Scientist: The target is a DUF1330 domain-containing protein from a Poribacteria bacterium: MIAKAQQENAPKYTILVFAKLHLTPTGDPEVAEKLMKEKLLSAAKGIEGLKITALKRMQLPGPGAPANTNQPDFVMMAELTDETVFAKLLTATPAALKEYGEGMKAQAGAPQFELYQILGASTE

The starting minibinder is: MDESIYEILVSLVKQLIEQARRSRGEDRELIKRFALVLIEFMKGYYEEEDDQRELERLLEELERI

Here is the predicted structure of the unmutated complex.
């Protein structure tokens, strides 16, 4: 018996937002990671038309490699079905989002945003 | 409301305004709508007079594009 793919009613994302985060010199990467995994992703759960993926920079092994200061330590990647969806985050779980915002401000400076129109994705 | 989240969203709105200035056509109109939706939602959410003044200033900037 062959299981069918579960593809019905998948959202069509059209906009991608990156929020790029750099730890301050006193920022704790373990605290920042926990805030993203536990508060940011929780706050965004179940919001129609919004998908958030939290990313952490992979550390390069080896001594003496120069730091690439242009690569962020963490990224919030948000995929939106349209321009109205991002504001819905404010109404869904304000307590978790508040805790994320306060905590992440302590660990990193203001995020740097990049916006993209999604041209498509491979689907199979 | 959360002042840290306000600062994050204002930063996003400012970037959208900057990107709209450098865009044309359908891209520009999409970016302007995104910024407009955020500003209007934030004006309903953040009631402090200083926040309202800042959001009105951003709206005026957006309308000039």
């Amino acid at each position: 018996m062959i299981a069918k793919a579960q593809q019905e009613n998948a959202p069509k994302y059209t906009i991608l937002v990156f929020a790029k985060l750099h730890l301050t010199p006193t920022g704790d990467p373990e605290v920042a990671e926990k805030l993203m995994k536990e508060k940011l992703l929780s706050a965004a759960k179940g919001i129609e038309g919004l998908k958030i993926t939290a990313l952490k920079r992979m550390q390069l092994p080896g001594p003496g490699a120069p730091a690439n200061t242009n690569q962020p330590d963490f990224v919030m990647m948000a995929e939106l079905t349209d321009e109205t969806v991002f504001a819905k985050l404010l109404t869904a779980t304000p307590a978790a989002l508040k805790e994320y915002g306060e905590g992440m401000k302590a660990q990193a400076g203001a995020p740097q945003f990049e916006l993209y129109q999604i041209l498509g994705a491979s689907t199979e | 409301m959360d002042e840290s989240i306000y600062e994050i969203l204002v930063s996003l709105v400012k970037q959208l305004i900057e990107q709209a200035r450098r865009s044309r056509g359908e891209d520009r109109e999409l970016i302007k709508r995104f910024a407009l939706v955020l500003i209007e939602f934030m004006k309903g959410y953040y009631e402090e007079e200083d926040d309202q003044r800042e959001l009105e200033r951003l709206l005026e900037e957006l309308e000039r594009i």

Colleague: The structures and binding effects are all predictions, and they could be mistaken.

Scientist: Is binding enhanced by giving the binder isoleucine in place of Ser4, tyrosine in place of Leu16, lysine in place of Arg33 and leucine in place of Phe41?

Colleague: No, predicted binding is greatly diminished, with no reliable pose. Originally these residues meet the target's Gly101, Leu115, Glu83 and Leu90, respectively. Tyrosine may crowd Leu115, but no single swap can be blamed. The starting design remains the reference.

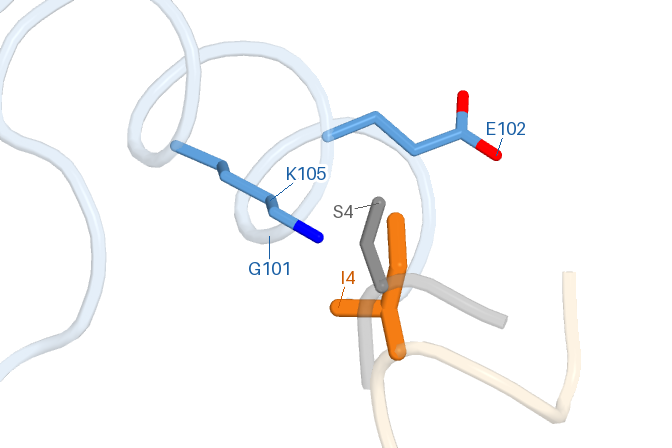
Isoleucine (orange) in place of Ser4 (gray), near the target's Gly101, Glu102 and Lys105 (blue). In every panel, a dashed line is a polar contact in that particular model; the text follows the consensus of the predictions, so the two can differ.

Scientist: Is the variant with isoleucine in place of Ser4, asparagine in place of both Gln15 and Tyr45, and tryptophan in place of Phe41 worse than the reference?

Colleague: No, they're predicted to be comparable. Ile4 reaches beyond the target's Gly101 to Glu102 and Lys105, Asn15 preserves a hydrogen bond to the target's Phe113 backbone, and Trp41 adds one to its Thr91. Asn45 loses tyrosine's hold on the target's Leu90, perhaps canceling those gains.

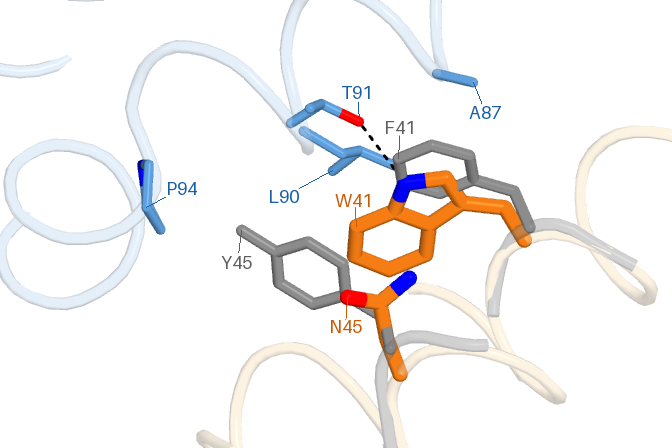
Tryptophan in place of Phe41 and asparagine in place of Tyr45, with the target's Ala87, Leu90, Thr91 and Pro94.

Scientist: Does threonine in place of Ser4, with arginine in place of Leu12 and lysine in place of Leu30, make binding tighter or looser?

Colleague: Much looser, by prediction, with no credible docking. Leu12 normally lies against the target's Phe86 and Phe113, and Leu30 against its Ile15 and Glu83. Burying a charge among those aromatic rings is probably costly.

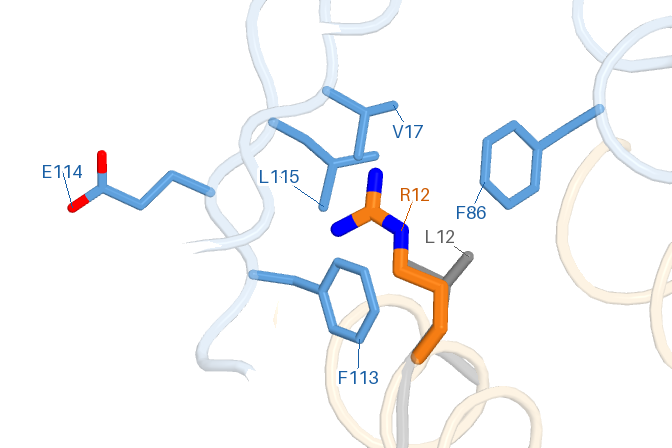
Arginine in place of Leu12, overlaid on the earlier pose beside the target's Phe86 and Phe113.

Scientist: Do valine in place of Leu30 and aspartate in place of Glu47 enhance binding?

Colleague: No, the prediction is essentially unaltered. The shorter valine only grazes the target's Ile15 and Glu83, suggesting that leucine's packing there is dispensable. Loop position 47 has no lasting target contact either way.

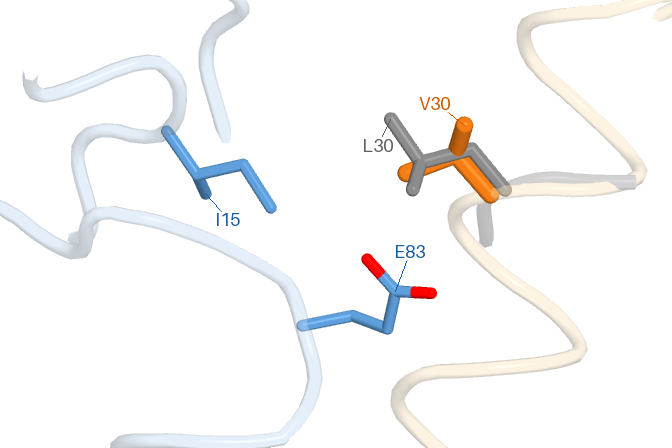
Valine in place of Leu30, near the target's Ile15 and Glu83.

Scientist: Is binding worse with isoleucine in place of Ser4, valine in place of Leu38, tryptophan in place of Phe41 and glutamate in place of Arg57?

Colleague: No, it's predicted to be better, and this becomes the reference. On the target, Ile4 shifts from serine's Gly101 contact to Glu102 and Lys105, Val38 trades Ala87 for Phe86, and Trp41's ring NH can bond to Thr91. Glu57 is away from the interface. Ile4 and Trp41 also appeared in a variant that merely tied, so the credit belongs to the combination.

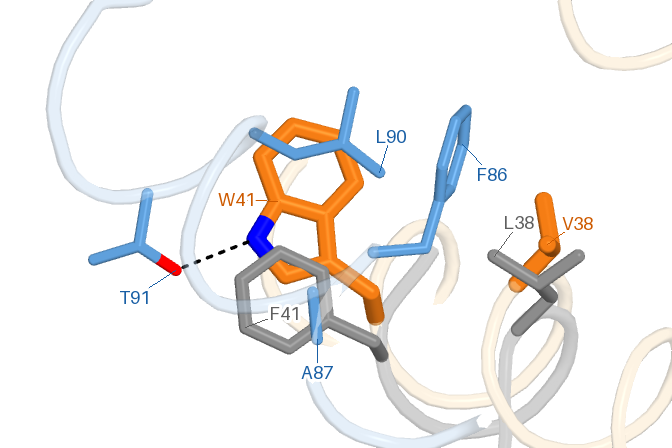
Tryptophan in place of Phe41 and valine in place of Leu38, with the target's Phe86, Ala87, Leu90 and Thr91.

Scientist: Is binding tighter or looser with glutamine in place of Ile8, isoleucine in place of Leu16, asparagine in place of Val37 and serine in place of Tyr45?

Colleague: Neither; it's expected to bind about as well. Gln8 replaces packing on the target's Gly101 with a backbone hydrogen bond, and Ile16 keeps a nonpolar contact with its Leu115. Asn37 retains the target's Thr84 but loses Glu83. Tyr45 hardly touches this pose, so serine gives up little.

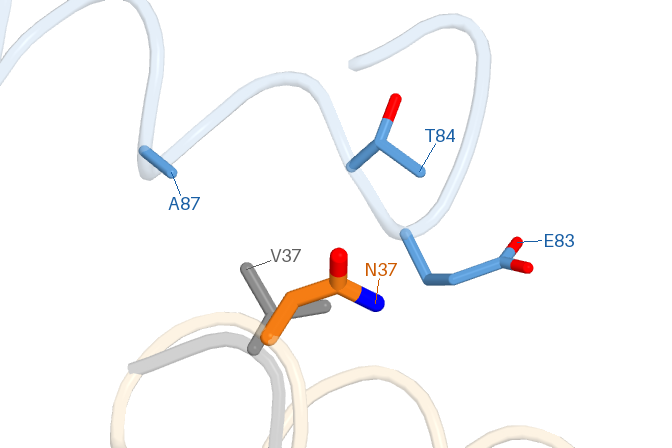
Asparagine in place of Val37, beside the target's Glu83, Thr84 and Ala87.

Scientist: Is binding enhanced by leucine in place of Ala35 and arginine in place of Leu36?

Colleague: Yes, greatly enhanced in the prediction, and both carry forward. Neither position holds the target before or after, so direct contacts don't explain it. The binder's Ile8 and Leu16 gain packing on the target's Phe113, although Val38 loses its contact with the target's Phe86. The swaps may change how the binder's helices settle together.

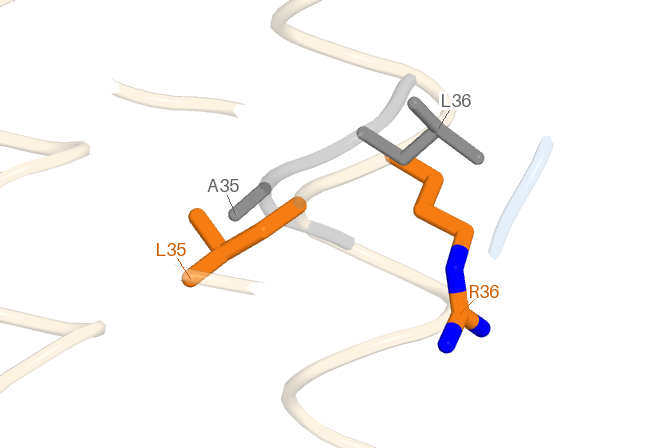
Leucine in place of Ala35 and arginine in place of Leu36, with no target residue close enough to draw.

Scientist: Is the variant with phenylalanine in place of Ile4, methionine in place of Leu9 and glutamine in place of Tyr45 worse?

Colleague: Yes, predicted binding is worse. Phe4 leaves the target's Glu102 for Gly101 and Lys105, Met9 adds its Phe86 to Leu90, and Gln45 makes no stable contact. Meanwhile the binder's Glu7 loses its salt bridge to the target's Lys105, and Ile5 and Ile8 lose packing. The larger side chains may displace the first helix.

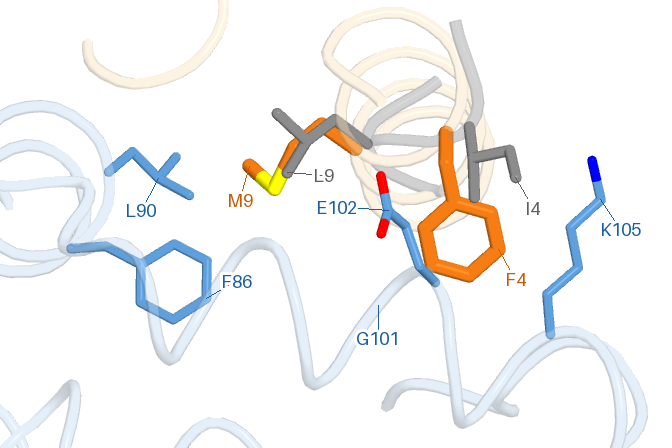
Phenylalanine in place of Ile4 and methionine in place of Leu9, with the target's Phe86, Leu90, Gly101 and Lys105.

Scientist: Do leucine in place of Ile17 and arginine in place of Glu26 tighten or loosen binding?

Colleague: Neither, according to the prediction. Both positions stay off the interface, which may be why even a charge reversal is tolerated. The binder's Val37 slips off the target's Thr84 without evident cost.

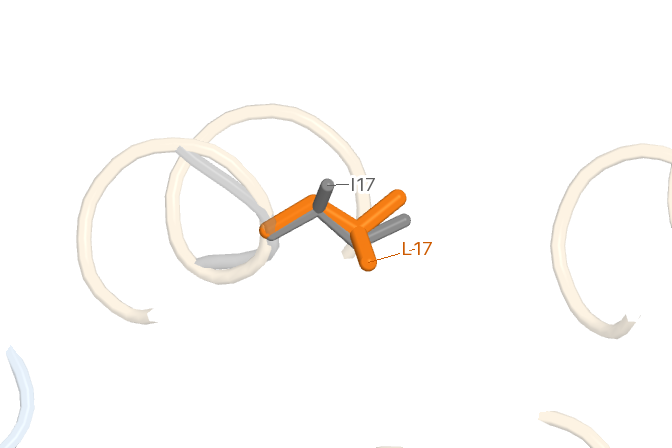
Leucine in place of Ile17, with no target residue close enough to draw.

Scientist: Is binding enhanced by methionine in place of Ile8, tryptophan in place of Asp27 and lysine in place of Leu30?

Colleague: No, it's predicted to be diminished. Trp27 covers the target's Leu115, Tyr116 and Gln117, where aspartate only brushed Gln117. But Met8 loses the target's Gly101 and Lys30 loses its Gln117. Added surface contact doesn't guarantee a better design.

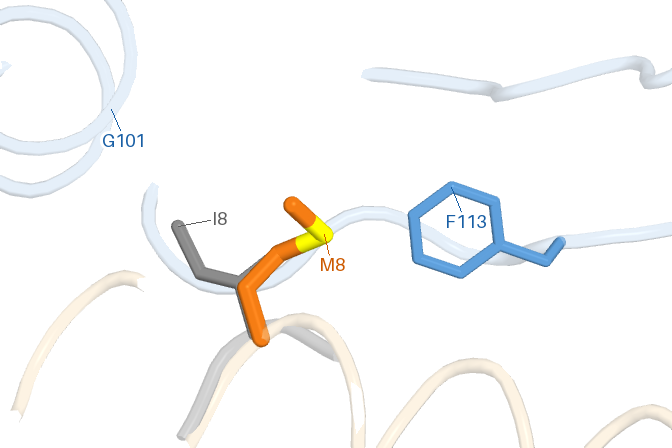
Methionine in place of Ile8, with the target's Gly101 and Phe113.

Scientist: Is binding worse with valine in place of Ile4, threonine in place of Leu16, asparagine in place of Gln19 and histidine in place of Leu30?

Colleague: Yes, far worse in the prediction, which finds no dependable pose. In the reference, Leu16 covers the target's Phe113 through Leu115, and Gln19 bonds to that strand's backbone. Smaller polar replacements might undo this attachment, though the other swaps could contribute.

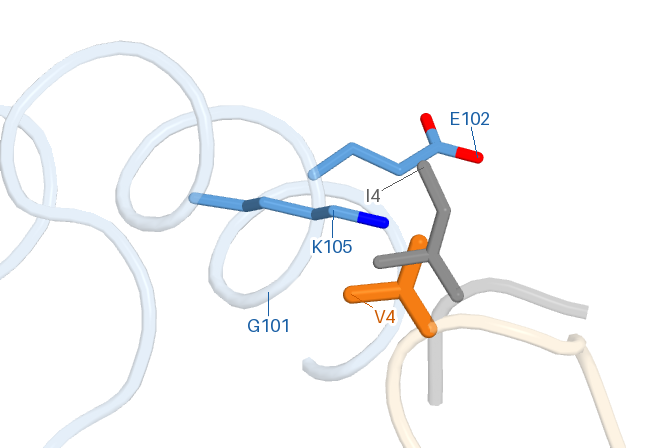
Valine in place of Ile4, near the target's Gly101, Glu102 and Lys105.

Scientist: Is binding tighter or looser with arginine in place of Leu12, lysine in place of Gln15, asparagine in place of Asp27 and alanine in place of Arg33?

Colleague: Much looser, as modelled, and the pose is uncertain. Arginine again puts charge where leucine meets the target's phenylalanines. Lysine lacks Gln15's amide, which bonds to the target's Pro111 and Phe113 backbone, and alanine cannot pair with its Glu83. Any of these could matter.

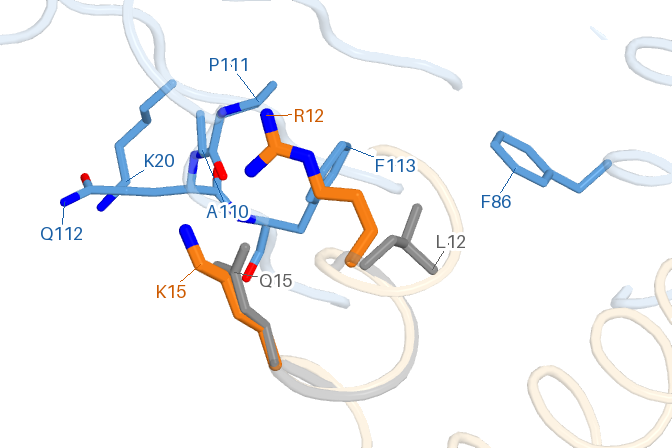
Arginine in place of Leu12 and lysine in place of Gln15, overlaid on the earlier pose near the target's Phe86, Pro111 and Phe113.

Scientist: Do alanine in place of Asp2 and asparagine in place of both Ser11 and Gln15 enhance binding?

Colleague: Yes, predicted binding is enhanced, making this the reference. Ala2 gives up packing on the target's Lys98 but removes a negative charge near its Glu102. Asn11 bonds to the backbone of the target's Pro111, which serine scarcely reached, while Asn15 releases Pro111 and stays bonded to Phe113. Sharing the backbone between the amides and easing repulsion may both help.

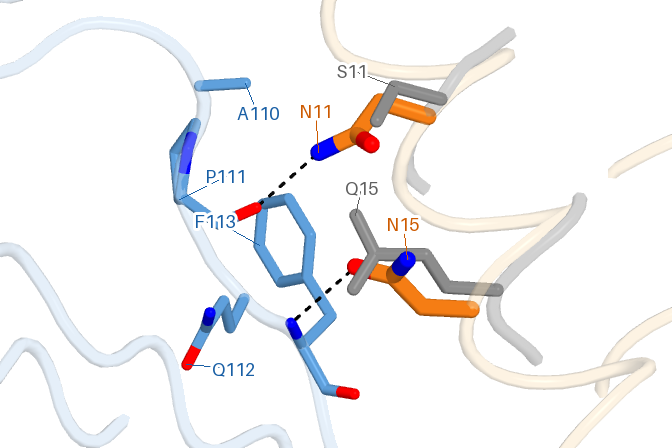
Asparagine in place of both Gln15 and Ser11, along the target's Ala110 through Phe113.

Scientist: Is the variant with serine in place of Lys43 and lysine in place of Gly44 worse?

Colleague: No, they're comparable in the prediction. Neither position engages the target. Elsewhere the binder's Val38 and Tyr45 gain packing while Leu12, Leu30 and Phe34 lose some, apparently evening out.

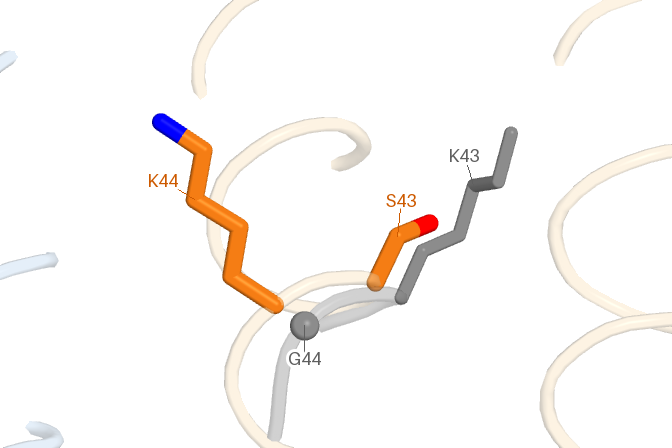
Serine in place of Lys43 and lysine in place of Gly44, with no target residue close enough to draw.

Scientist: Does aspartate in place of Ala2, with tyrosine in place of both Ile5 and Leu16, tighten or loosen binding?

Colleague: It's predicted to loosen greatly, leaving no trustworthy pose. Ile5 fits against the target's Leu97 and Lys98, and Leu16 against its Glu114 and Leu115. Tyrosines may be too bulky there. Aspartate is a less likely culprit, since earlier references carry it.

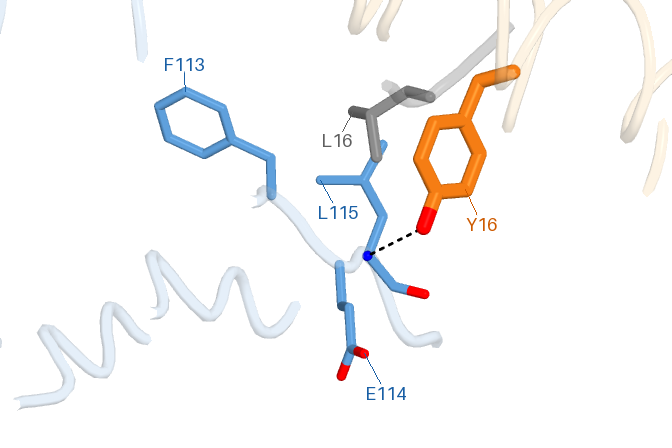
Tyrosine in place of Leu16, by the target's Phe113, Glu114 and Leu115.

Scientist: Is binding enhanced by glutamine in place of Met1, leucine in place of Ala2, asparagine in place of Ile5 and glutamate in place of Arg33?

Colleague: No, the computed binding is sharply diminished. Position 1 stays free and Leu2 gains the target's Pro94 and Lys98. However, polar Asn5 loses Lys98, retaining only the target's nonpolar Leu97, and Glu33 brings like charge close to its Glu83. Both mismatches plausibly hurt.

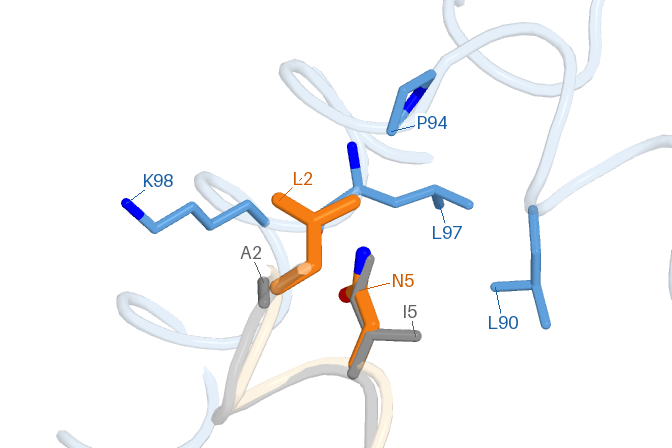
Asparagine in place of Ile5 and leucine in place of Ala2, with the target's Pro94, Leu97 and Lys98.

Scientist: Is binding worse with leucine in place of Met1, tyrosine in place of Leu9 and histidine in place of Asn15?

Colleague: Yes, it's predicted to be worse. Leu1 stays clear. Tyr9 adds backbone hydrogen bonds to the target's Phe86 and Leu90, but Trp41 loses its packing on that leucine, possibly through crowding. His15 rests on the target's Gln112 and Phe113 without asparagine's backbone bond.

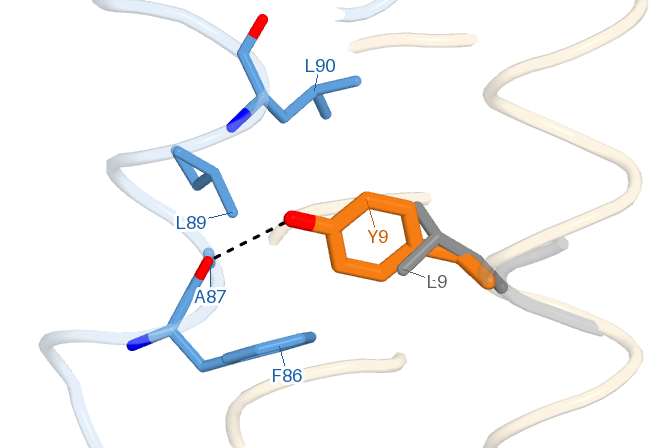
Tyrosine in place of Leu9, near the target's Phe86 and Leu90.

Scientist: Is binding tighter or looser with methionine in place of Leu12, phenylalanine in place of Trp41 and glutamate in place of Leu59?

Colleague: Neither; it's expected to bind about as well. Met12 keeps the target's Phe86 and Phe113, and Phe41 keeps its Ala87, Leu90 and Thr91, probably because both preserve the nonpolar character. Position 59 stays off the interface.

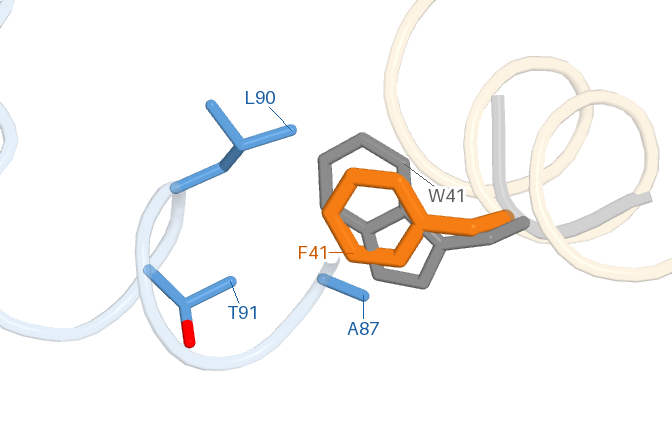
Phenylalanine in place of Trp41, against the target's Ala87, Leu90 and Thr91.

Scientist: Which design comes out best overall?

Colleague: The one carrying Ala2, Ile4, Asn11, Asn15, Leu35, Arg36, Val38, Trp41 and Glu57, with a confident pose and far better predicted binding than the start: MAEIIYEILVNLVKNLIEQARRSRGEDRELIKRFLRVVIEWMKGYYEEEDDQRELEELLEELERI

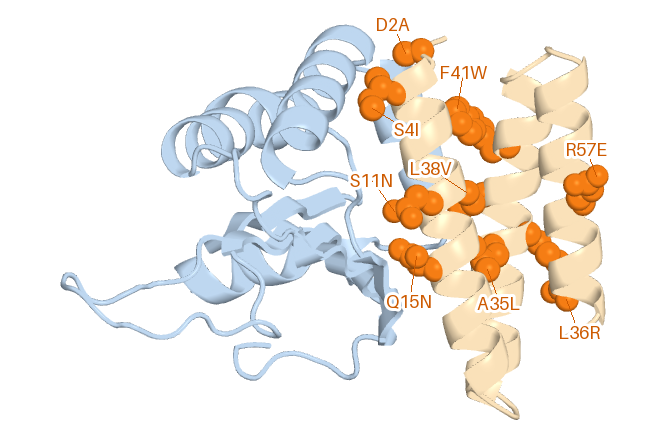
The final complex, with the target pale blue, the binder pale orange and side chains that differ from the start as orange spheres.

Scientist: What does this target want from a binder?

Colleague: The predictions favor a nonpolar center: binder Leu9 against the target's Phe86 and Leu90, leucine or methionine at 12 against its Phe86 and Phe113, and leucine or isoleucine at 16 against its Leu115. On the binder's second helix, Phe34 covers the target's Ile15, Val17 and Leu80, and an aromatic at 41 covers its Ala87, Leu90 and Thr91.

Around that center, they favor binder isoleucines at 4, 5 and 8 along the target helix bearing Gly101, Glu7 paired with the target's Lys105, and amides at 11, 15 and 19 bonding to the target's backbone from Pro111 to Leu115. The Leu35 and Arg36 pair helps without direct contact.

The predictions disfavor variants with arginine at binder position 12, tyrosine at 5, 9 or 16, polar residues at 5 or 16, lysine or histidine at 30, or a replacement for Arg33, especially an acid facing the target's Glu83. Those swaps all come with others, so each warning is an inference.